# A minibinder for a cucumber peeling cupredoxin-like protein

The target was a cucumber peeling cupredoxin-like protein from fabids.

Target sequence: MALKMYRTLFVVAAISSVMVSVSASTTHVVGDQQGWILPDNPNFYADWAKNKTFAVGDKLAFHYKAGSNNVVEVSKEDYEGCTVRNLLNTYYKGETVLTLDREGDYYYFCEVGKHCEAGQKLHVTVCKGHGH

Starting binder: NNEELEEELRELIEELQEYAARRGFDPDFPTDFIHLFTREDLEELIEVIREILENPADPEEFRENLELVQIILRRMAERRLRRARRRRRQ

Here is the predicted structure of the unmutated complex.
């Protein structure tokens, strides 16, 4: 009786511990302290992303001045052309937190003025299970 | 109440239009589809326009403020109009 109950408790505790260890996620603040703005250097966001590993379940946090920037999620073709032919999502509230809920490529830019052409654009690639 | 929020938005758009004119701009703010906006859409755009009106910007930043309001209006209308058309077909 007691031995059976002990074995059941041990197995449940072990499974729970492993699952907790594997499920950690990261919130990436886009552009770090500079946030989401018209950059001085057109490569700023590409360089920011290059130093990061993105996993399914991670979040992107965009911090920007409402009224002066937005965030659009677009296709690769629209990203490369700074066009909005097939808009996937749009955000404008000044604080935008998005979950990367699938593997693959995500493309974002600000469509105000010439911001995208000047480098206010972000490409991230998400791979399964990285970091665990 | 959406009707009160719709009227508040129209009044704020008129105020923004008048302020823009005084600053030498002539933006086009299409309002024909505001009746399709959700309460969330209305509240969010009202807040953006109030932020712009309460925080004077230099002329270049102000031009970008006006452009963004035009973009938001167009995107909200397009999204809501597509949803309305799909519901009629289904």
């Amino acid at each position: 009786m007691a031995l059976k109950m002990y074995r059941t408790l041990f197995v449940v505790a072990a499974i729970s511990s492993v699952m907790v260890s594997v499920s950690a996620s990261t919130t990436h603040v886009v552009g770090d302290q500079q946030g989401w703005i018209l950059p001085d250097n057109p490569n700023f966001y590409a360089d920011w992303a290059k130093n990061k590993t993105f996993a399914v379940g991670d979040k992107l946090a965009f911090h920007y001045k409402a009224g002066s920037n937005n965030v659009v999620e677009v296709s690769k073709e629209d990203y490369e052309g700074c066009t909005v032919r097939n808009l996937l999502n749009t955000y404008y509230k000044g604080e935008t937190v998005l979950t990367l809920d699938r593997e693959g490529d995500y493309y974002y830019f600000c469509e105000v003025g010439k911001h995208c052409e000047a480098g206010q654009k972000l490409h991230v690639t998400v791979c399964k299970g990285h970091g665990h | 109440n959406n009707e009160e929020l719709e009227e508040e938005l129209r009044e704020l758009i008129e105020e923004l239009q008048e302020y823009a004119a005084r600053r030498g701009f002539d933006p086009d703010f299409p309002t024909d589809f505001i009746h399709l906006f959700t309460r969330e859409d209305l509240e969010e755009l009202i807040e953006v326009i109030r932020e712009i009106l309460e925080n004077p910007a230099d002329p270049e930043e102000f031009r970008e403020n006006l452009e963004l309001v035009q973009i938001i209006l167009r995107r909200m209308a397009e999204r809501r109009l597509r949803r309305a058309r799909r519901r009629r077909r289904q």

All structures and binding effects described here were computed, and none was measured in an experiment.

## Around the target's Gly67 and Tyr92

The first mutant combined I52R and N65L. The binder's Ile52, in helix 2, had rested on the target's Gly67, while Asn65, in helix 3, hydrogen-bonded to the Gly67 backbone and to Ser68. The pair came out far behind the starting design in the prediction, with no reliable binding pose. Leucine cannot make those side-chain hydrogen bonds, and arginine may have been too long for its spot.

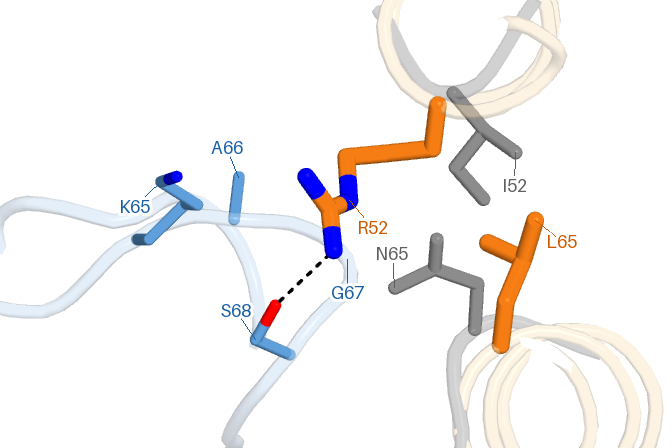
I52R and N65L beside target residues Lys65 to Ser68, with old side chains gray, new ones orange and the target's residues blue. Here and below, any dashes link polar atoms that lie close in one sampled model; only those that persist from model to model count as bonds in the text.

Next came E44W, E67M and I72Y. The binder's Glu44 had packed against the target's Tyr92 and Lys93, forming a salt bridge with the lysine. Glu67 had touched target Val112 and hydrogen-bonded to the Gly113 backbone, and Ile72 had leaned on Tyr92. The modelled interface deteriorated sharply, leaving the binder's position uncertain. Two large rings may have crowded Tyr92, although lost polar contacts could also have mattered.

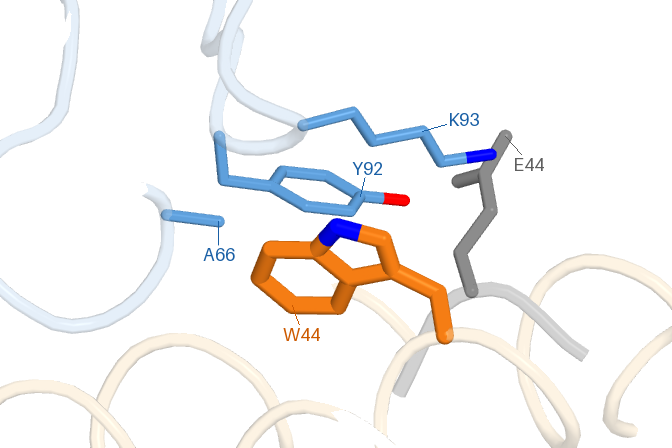
E44W with the target's Ala66, Tyr92 and Lys93.

## Helix 3 along the target's Glu111 and Val112

L68Q and I71M altered the middle of helix 3. The binder's Leu68 had nestled between the target's Gly67–Asn70 loop and Val112, and Ile71 had lain against target Glu111. This mutant underperformed badly in silico. Without a trustworthy pose, the loss could not be traced to either substitution.

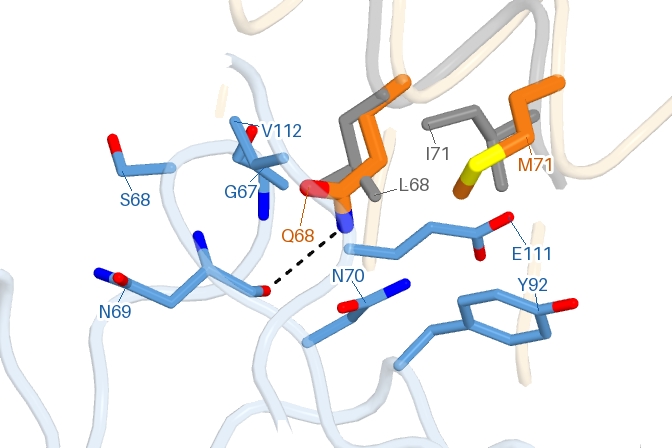
L68Q and I71M near the target's Gly67–Asn70 loop, Glu111 and Val112.

E44D, E64K and E67D replaced three binder glutamates. Glu44 had paired with the target's Lys93, Glu64 had packed on Val112 and His115 and hydrogen-bonded to the latter, and Glu67 had reached Val112 and Gly113. The result was expected to be a weaker binder than the starting design. Asp44 kept the salt bridge and Lys64 the hydrogen bond, but Asp67, perhaps too short, lost steady contact. Binder Lys64 also stopped packing on His115, and Leu68 on Asn69, so thinner packing was a plausible cause.

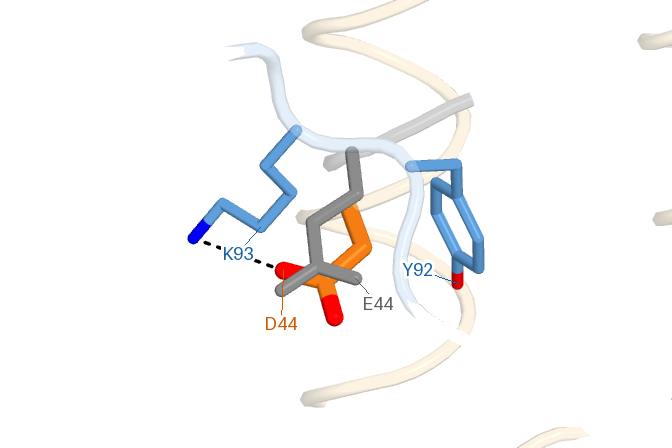
E44D beside the target's Tyr92 and Lys93.

L68I and I71E returned to the binder leucine by the target's Gly67–Asn70 loop and the isoleucine on Glu111. In the prediction they fell far behind, and no dependable pose emerged. A glutamate facing Glu111 would probably be repelled, and isoleucine's branching may have fitted the loop poorly.

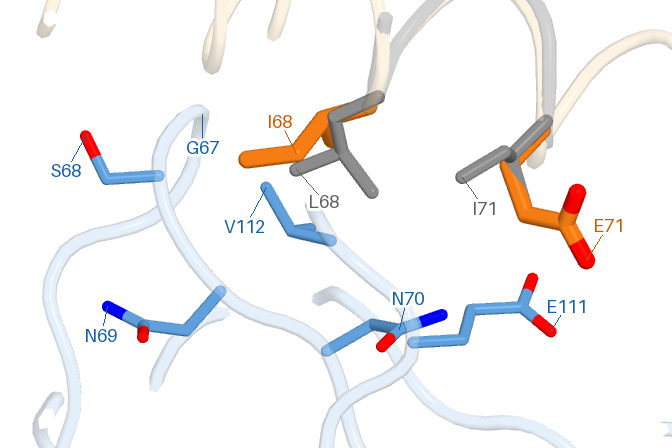
L68I and I71E laid onto the earlier pose, near the target's Gly67–Asn70 loop, Glu111 and Val112.

Another mutant paired I71R with R79K. The binder's Ile71 had offered target Glu111 only a nonpolar surface, and Arg79 had just grazed Thr90. The modelled interface improved, making this the best design so far, and both substitutions were carried forward. Arg71 kept the packing on Glu111 and added a salt bridge, while Lys79 made no lasting contact. The charge pair was the likelier source of the gain, which came despite binder Glu64 and Glu67 losing their hydrogen bonds to target His115 and Gly113.

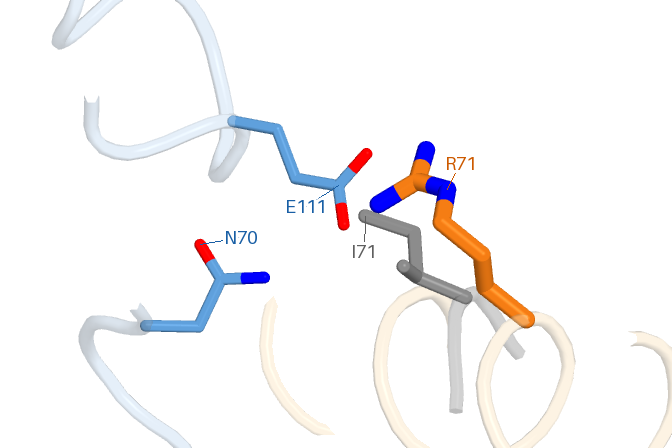
I71R with the target's Asn70 and Glu111.

## Binder positions 44 and 68 and their neighbours

E44P and I72R were tried on this new background. The binder's Glu44 had packed on the target's Tyr92 and Lys93 and now hydrogen-bonded to their backbone, and Ile72 had also touched Tyr92. A much weaker binder was predicted, with no settled pose. Proline could have distorted helix 2, and arginine could have spoiled the nonpolar contact with the tyrosine.

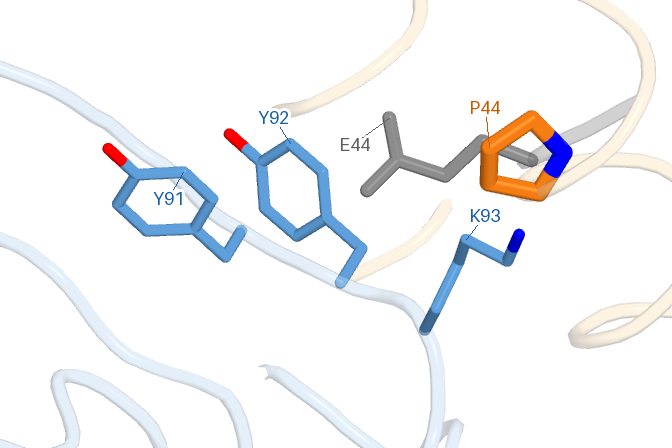
E44P laid onto the earlier pose, beside the target's Tyr91, Tyr92 and Lys93.

E64G and L68Y shrank one binder side chain and enlarged another. Glu64 had lain on the target's Val112 and Gly113, and Leu68 among Gly67, Asn70, Tyr92 and Val112. The mutant came out about level with the best design so far and was not kept. The pose shifted: Tyr68 hydrogen-bonded to target Asn70 and packed on Glu111 and Val112, while Gly64 hardly reached the target. Binder Glu51 gained a salt bridge to target Lys65, but helix 2 lost packing on Tyr92 and Lys93, so gains and losses may have cancelled.

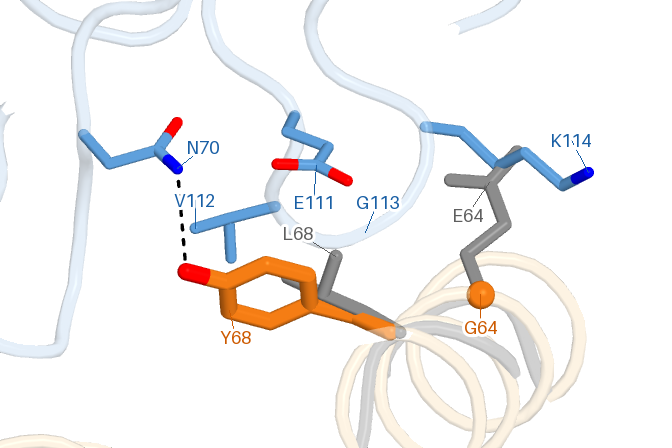
L68Y and E64G, with the old binder laid onto the new pose, near the target's Asn70 and Glu111 to Lys114.

I52V, E64Q and L68A followed. The binder's Ile52 and Leu68 had both touched the target's Gly67, and Leu68 and Glu64 had both covered Val112. This combination fell far short in silico and could not be placed with confidence. Shortening two nonpolar side chains probably left a gap over Gly67, which has no side chain to fill it.

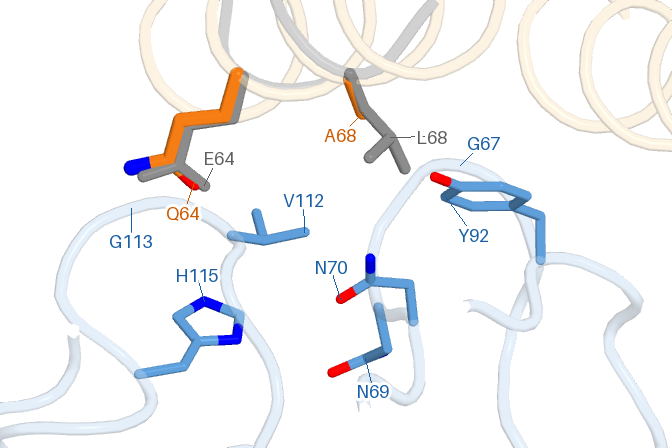
L68A and E64Q laid onto the earlier pose, near the target's Gly67, Asn70, Val112 and His115.

E44T and N65Q changed the binder glutamate bonded to the backbone of target Tyr92 and Lys93, and the asparagine bonded to Gly67 and Ser68. The pair came out ahead in the prediction and became the best design so far. Thr44 kept only the packing on Tyr92 and Lys93, Gln65 kept the hydrogen bond to Ser68, and binder Leu68 drew away from Asn70. These contacts did not explain the gain.

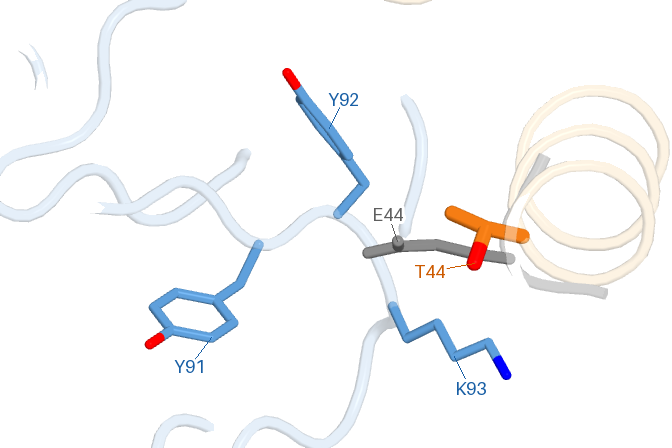
E44T beside the target's Tyr91, Tyr92 and Lys93.

The next mutant carried E47H, L68Q and M76F. The binder's Glu47 had packed on the target's Lys93, Leu68 had touched Gly67, Tyr92 and Val112, and Met76 no longer had a steady partner. It outperformed the best design so far in silico, and all three substitutions were kept. His47 added a hydrogen bond to the Lys93 backbone, Gln68 bonded to Asn70 and the Asn69 backbone, and Phe76 packed on Tyr92. Binder Glu61 also formed a salt bridge with target Lys65, and Glu64 regained its bond to His115. Any of these could have helped. L68Q had fared poorly alongside I71M, so its effect apparently depended on the surrounding residues.

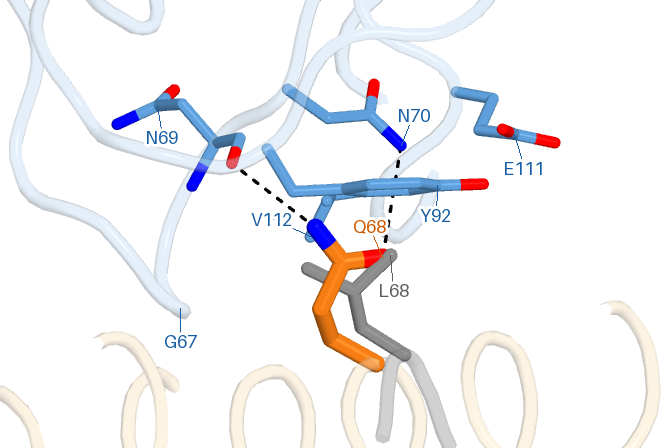
L68Q among the target's Gly67, Asn69, Asn70, Tyr92 and Val112.

Y19E, Q68L and E78Q restored the leucine and altered two binder residues without steady target contacts. Gln68 had been hydrogen-bonded to the target's Asn69 and Asn70. The modelled interface was about as good as before, and the mutant was set aside. Leu68 packed on Gly67 and Val112, while Glu19 and Gln78 stayed clear of the target. Nonpolar packing seemed able to stand in for the hydrogen bonds.

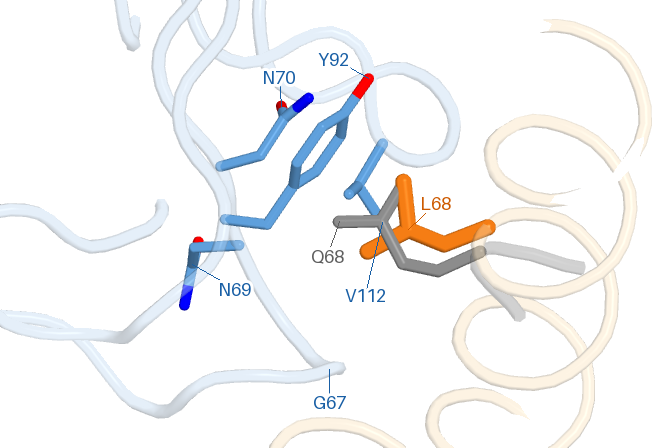
Q68L near the target's Gly67, Asn69, Asn70 and Val112.

## Helix 2, the adjoining loop and helix 3

T44F, V48Y and P56S involved helix 2 and the loop after it. The binder's Thr44 and Val48 had both packed on the target's Tyr92, and Pro56 had brushed Lys65. The mutant was expected to bind far more weakly and had no convincing pose. Two aromatic rings in place of small side chains probably overfilled the space beside Tyr92.

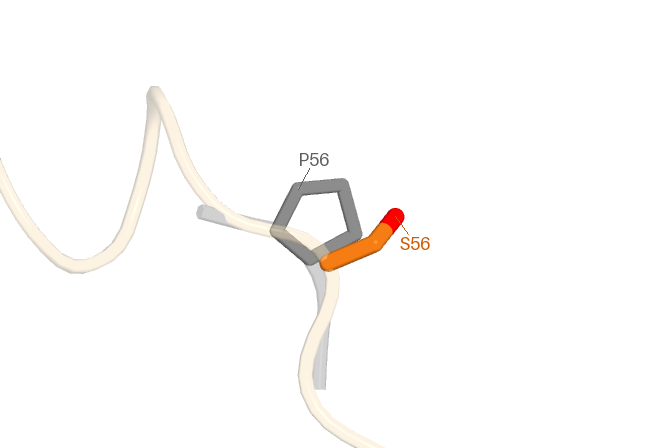
P56S laid onto the earlier pose, with no target residue close enough to be drawn.

E64L and Q68L removed two polar binder side chains, the first hydrogen-bonded to the target's His115 and the second to Asn69 and Asn70. The prediction barely moved, and the best design so far stood. Leu64 still packed on Val112 and Gly113, and Leu68 met Gly67, Tyr92 and Val112. Covering this patch appeared to serve as well as bonding to it.

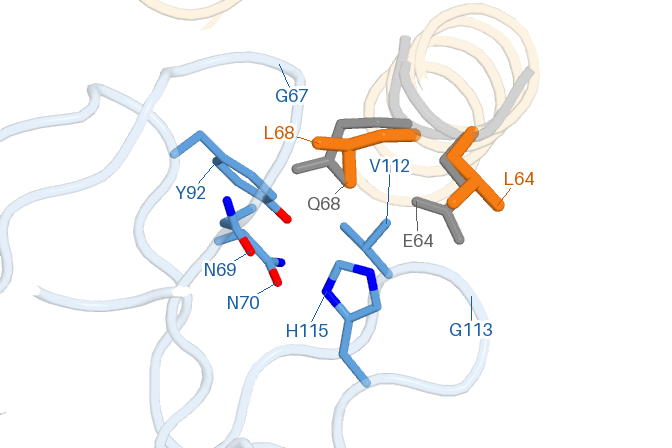
Q68L and E64L near the target's Gly67, Asn70, Val112 and His115.

I52M and P56D replaced the binder isoleucine on the target's Gly67 and the proline at the fringe of Lys65. The mutant performed about the same in silico and was not adopted. Met52 only skimmed Gly67, and Asp56 stayed marginal to Lys65, with no salt bridge. Close packing at position 52 therefore seemed dispensable in this background.

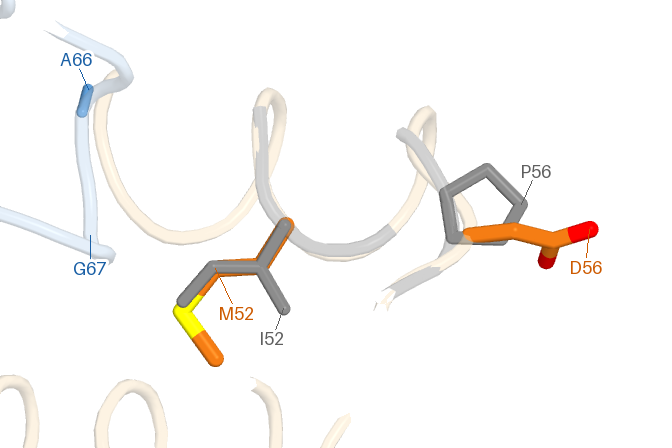
I52M and P56D with the target's Ala66 and Gly67.

V48F, E64Q and R75Q came next. The binder's Val48 had touched target Tyr92, and Glu64 had contacted Val112, Gly113 and His115. Arg75 had packed on Leu87, hydrogen-bonded to Tyr92 and formed a salt bridge with Glu111. The modelled interface deteriorated severely, leaving no credible pose. Since position 64 had tolerated glycine and leucine, the lost salt bridge or a ring crowding Tyr92 was the likelier cause.

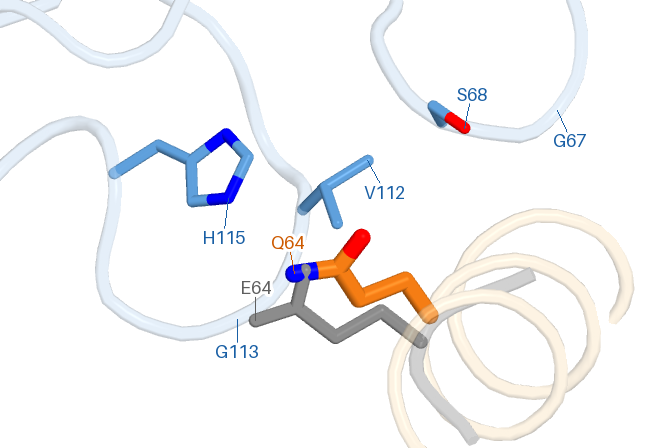
E64Q near the target's Gly67, Ser68, Val112, Gly113 and His115.

Q17R accompanied Q68L in another mutant. The binder's Gln17, in helix 1, had no steady target contact, whereas Gln68 had bonded to the target's Asn69 and Asn70. It came out neither ahead nor behind in the prediction and was not retained. Arg17 stayed away from the target, and Leu68 again packed on Gly67, Tyr92 and Val112. This suggested that the earlier gain from E47H, L68Q and M76F had not depended on the glutamine.

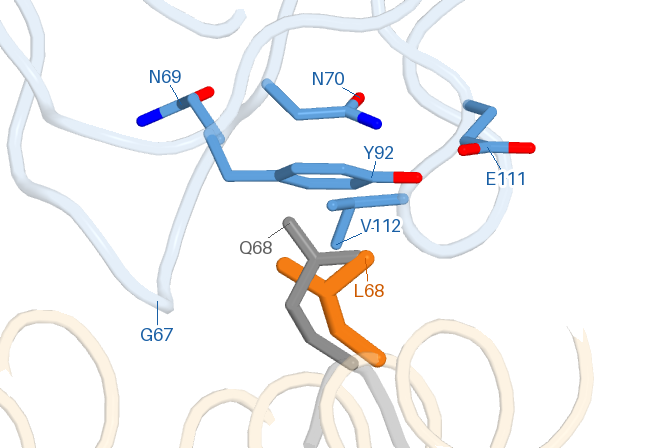
Q68L among the target's Gly67, Asn69, Asn70, Tyr92 and Val112.

H47D and I72Y changed the binder histidine bonded to the backbone of target Lys93 and the isoleucine against Tyr92. The mutant underperformed by a wide margin in silico. Asp47 lost steady contact, although Tyr72 packed on Tyr92 and hydrogen-bonded to Asn70. Binder Thr44, Val48 and Ile52 also lost packing on Lys93, Tyr92 and Gly67, respectively. The larger ring may have pushed helix 2 away, or losing the histidine may have loosened it.

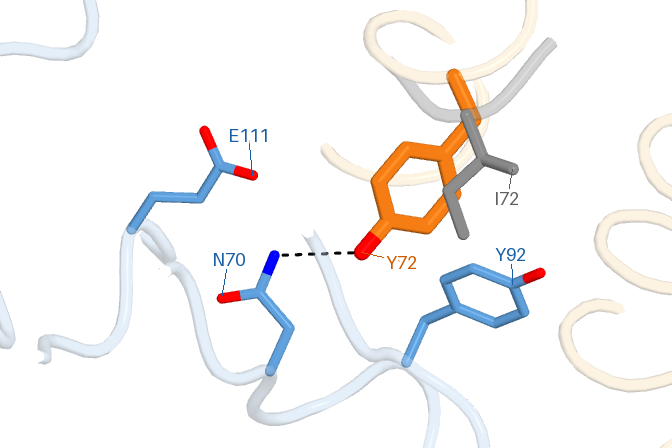
I72Y with the target's Asn70, Tyr92 and Glu111.

## The whole interface

The best design overall carried E44T, E47H, N65Q, L68Q, I71R, M76F and R79K. It came out far ahead of the starting design in the prediction, with a confidently modelled interface.

Final binder: NNEELEEELRELIEELQEYAARRGFDPDFPTDFIHLFTREDLETLIHVIREILENPADPEEFREQLEQVQRILRRFAEKRLRRARRRRRQ

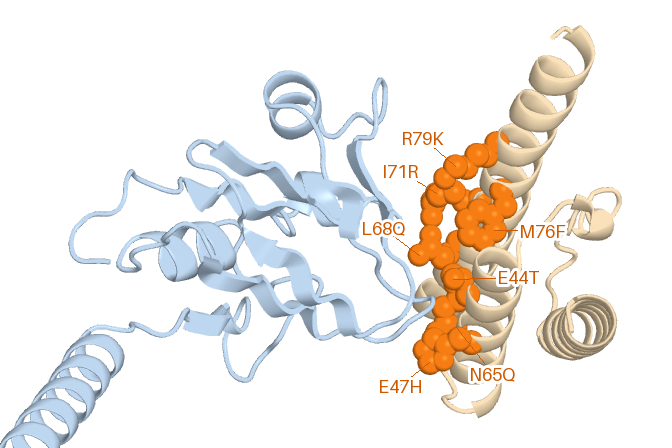
The final complex, with the target pale blue, the binder pale orange and side chains that differ from the start as orange spheres.

The predictions favor positive charge facing the target's Glu111, supplied by binder Arg71 and Arg75. Around the target's Tyr92 and Lys93, they favor compact side chains at binder positions 44, 48 and 72, together with His47 and Phe76. Along the target's Lys65–Asn70 loop, the preferred design has Glu61 paired with the lysine, Gln65 bonded to Ser68, and isoleucine or methionine at 52. Binder position 68 accepts glutamine or leucine, and position 64 is fairly permissive.

The predictions argue against aromatic rings at binder positions 44, 48 and 72, proline at 44, an acid at 47 or 71, alanine at 68, and removing the charge at 75. Each of these was tried only alongside other substitutions, so the individual warnings remain inferences.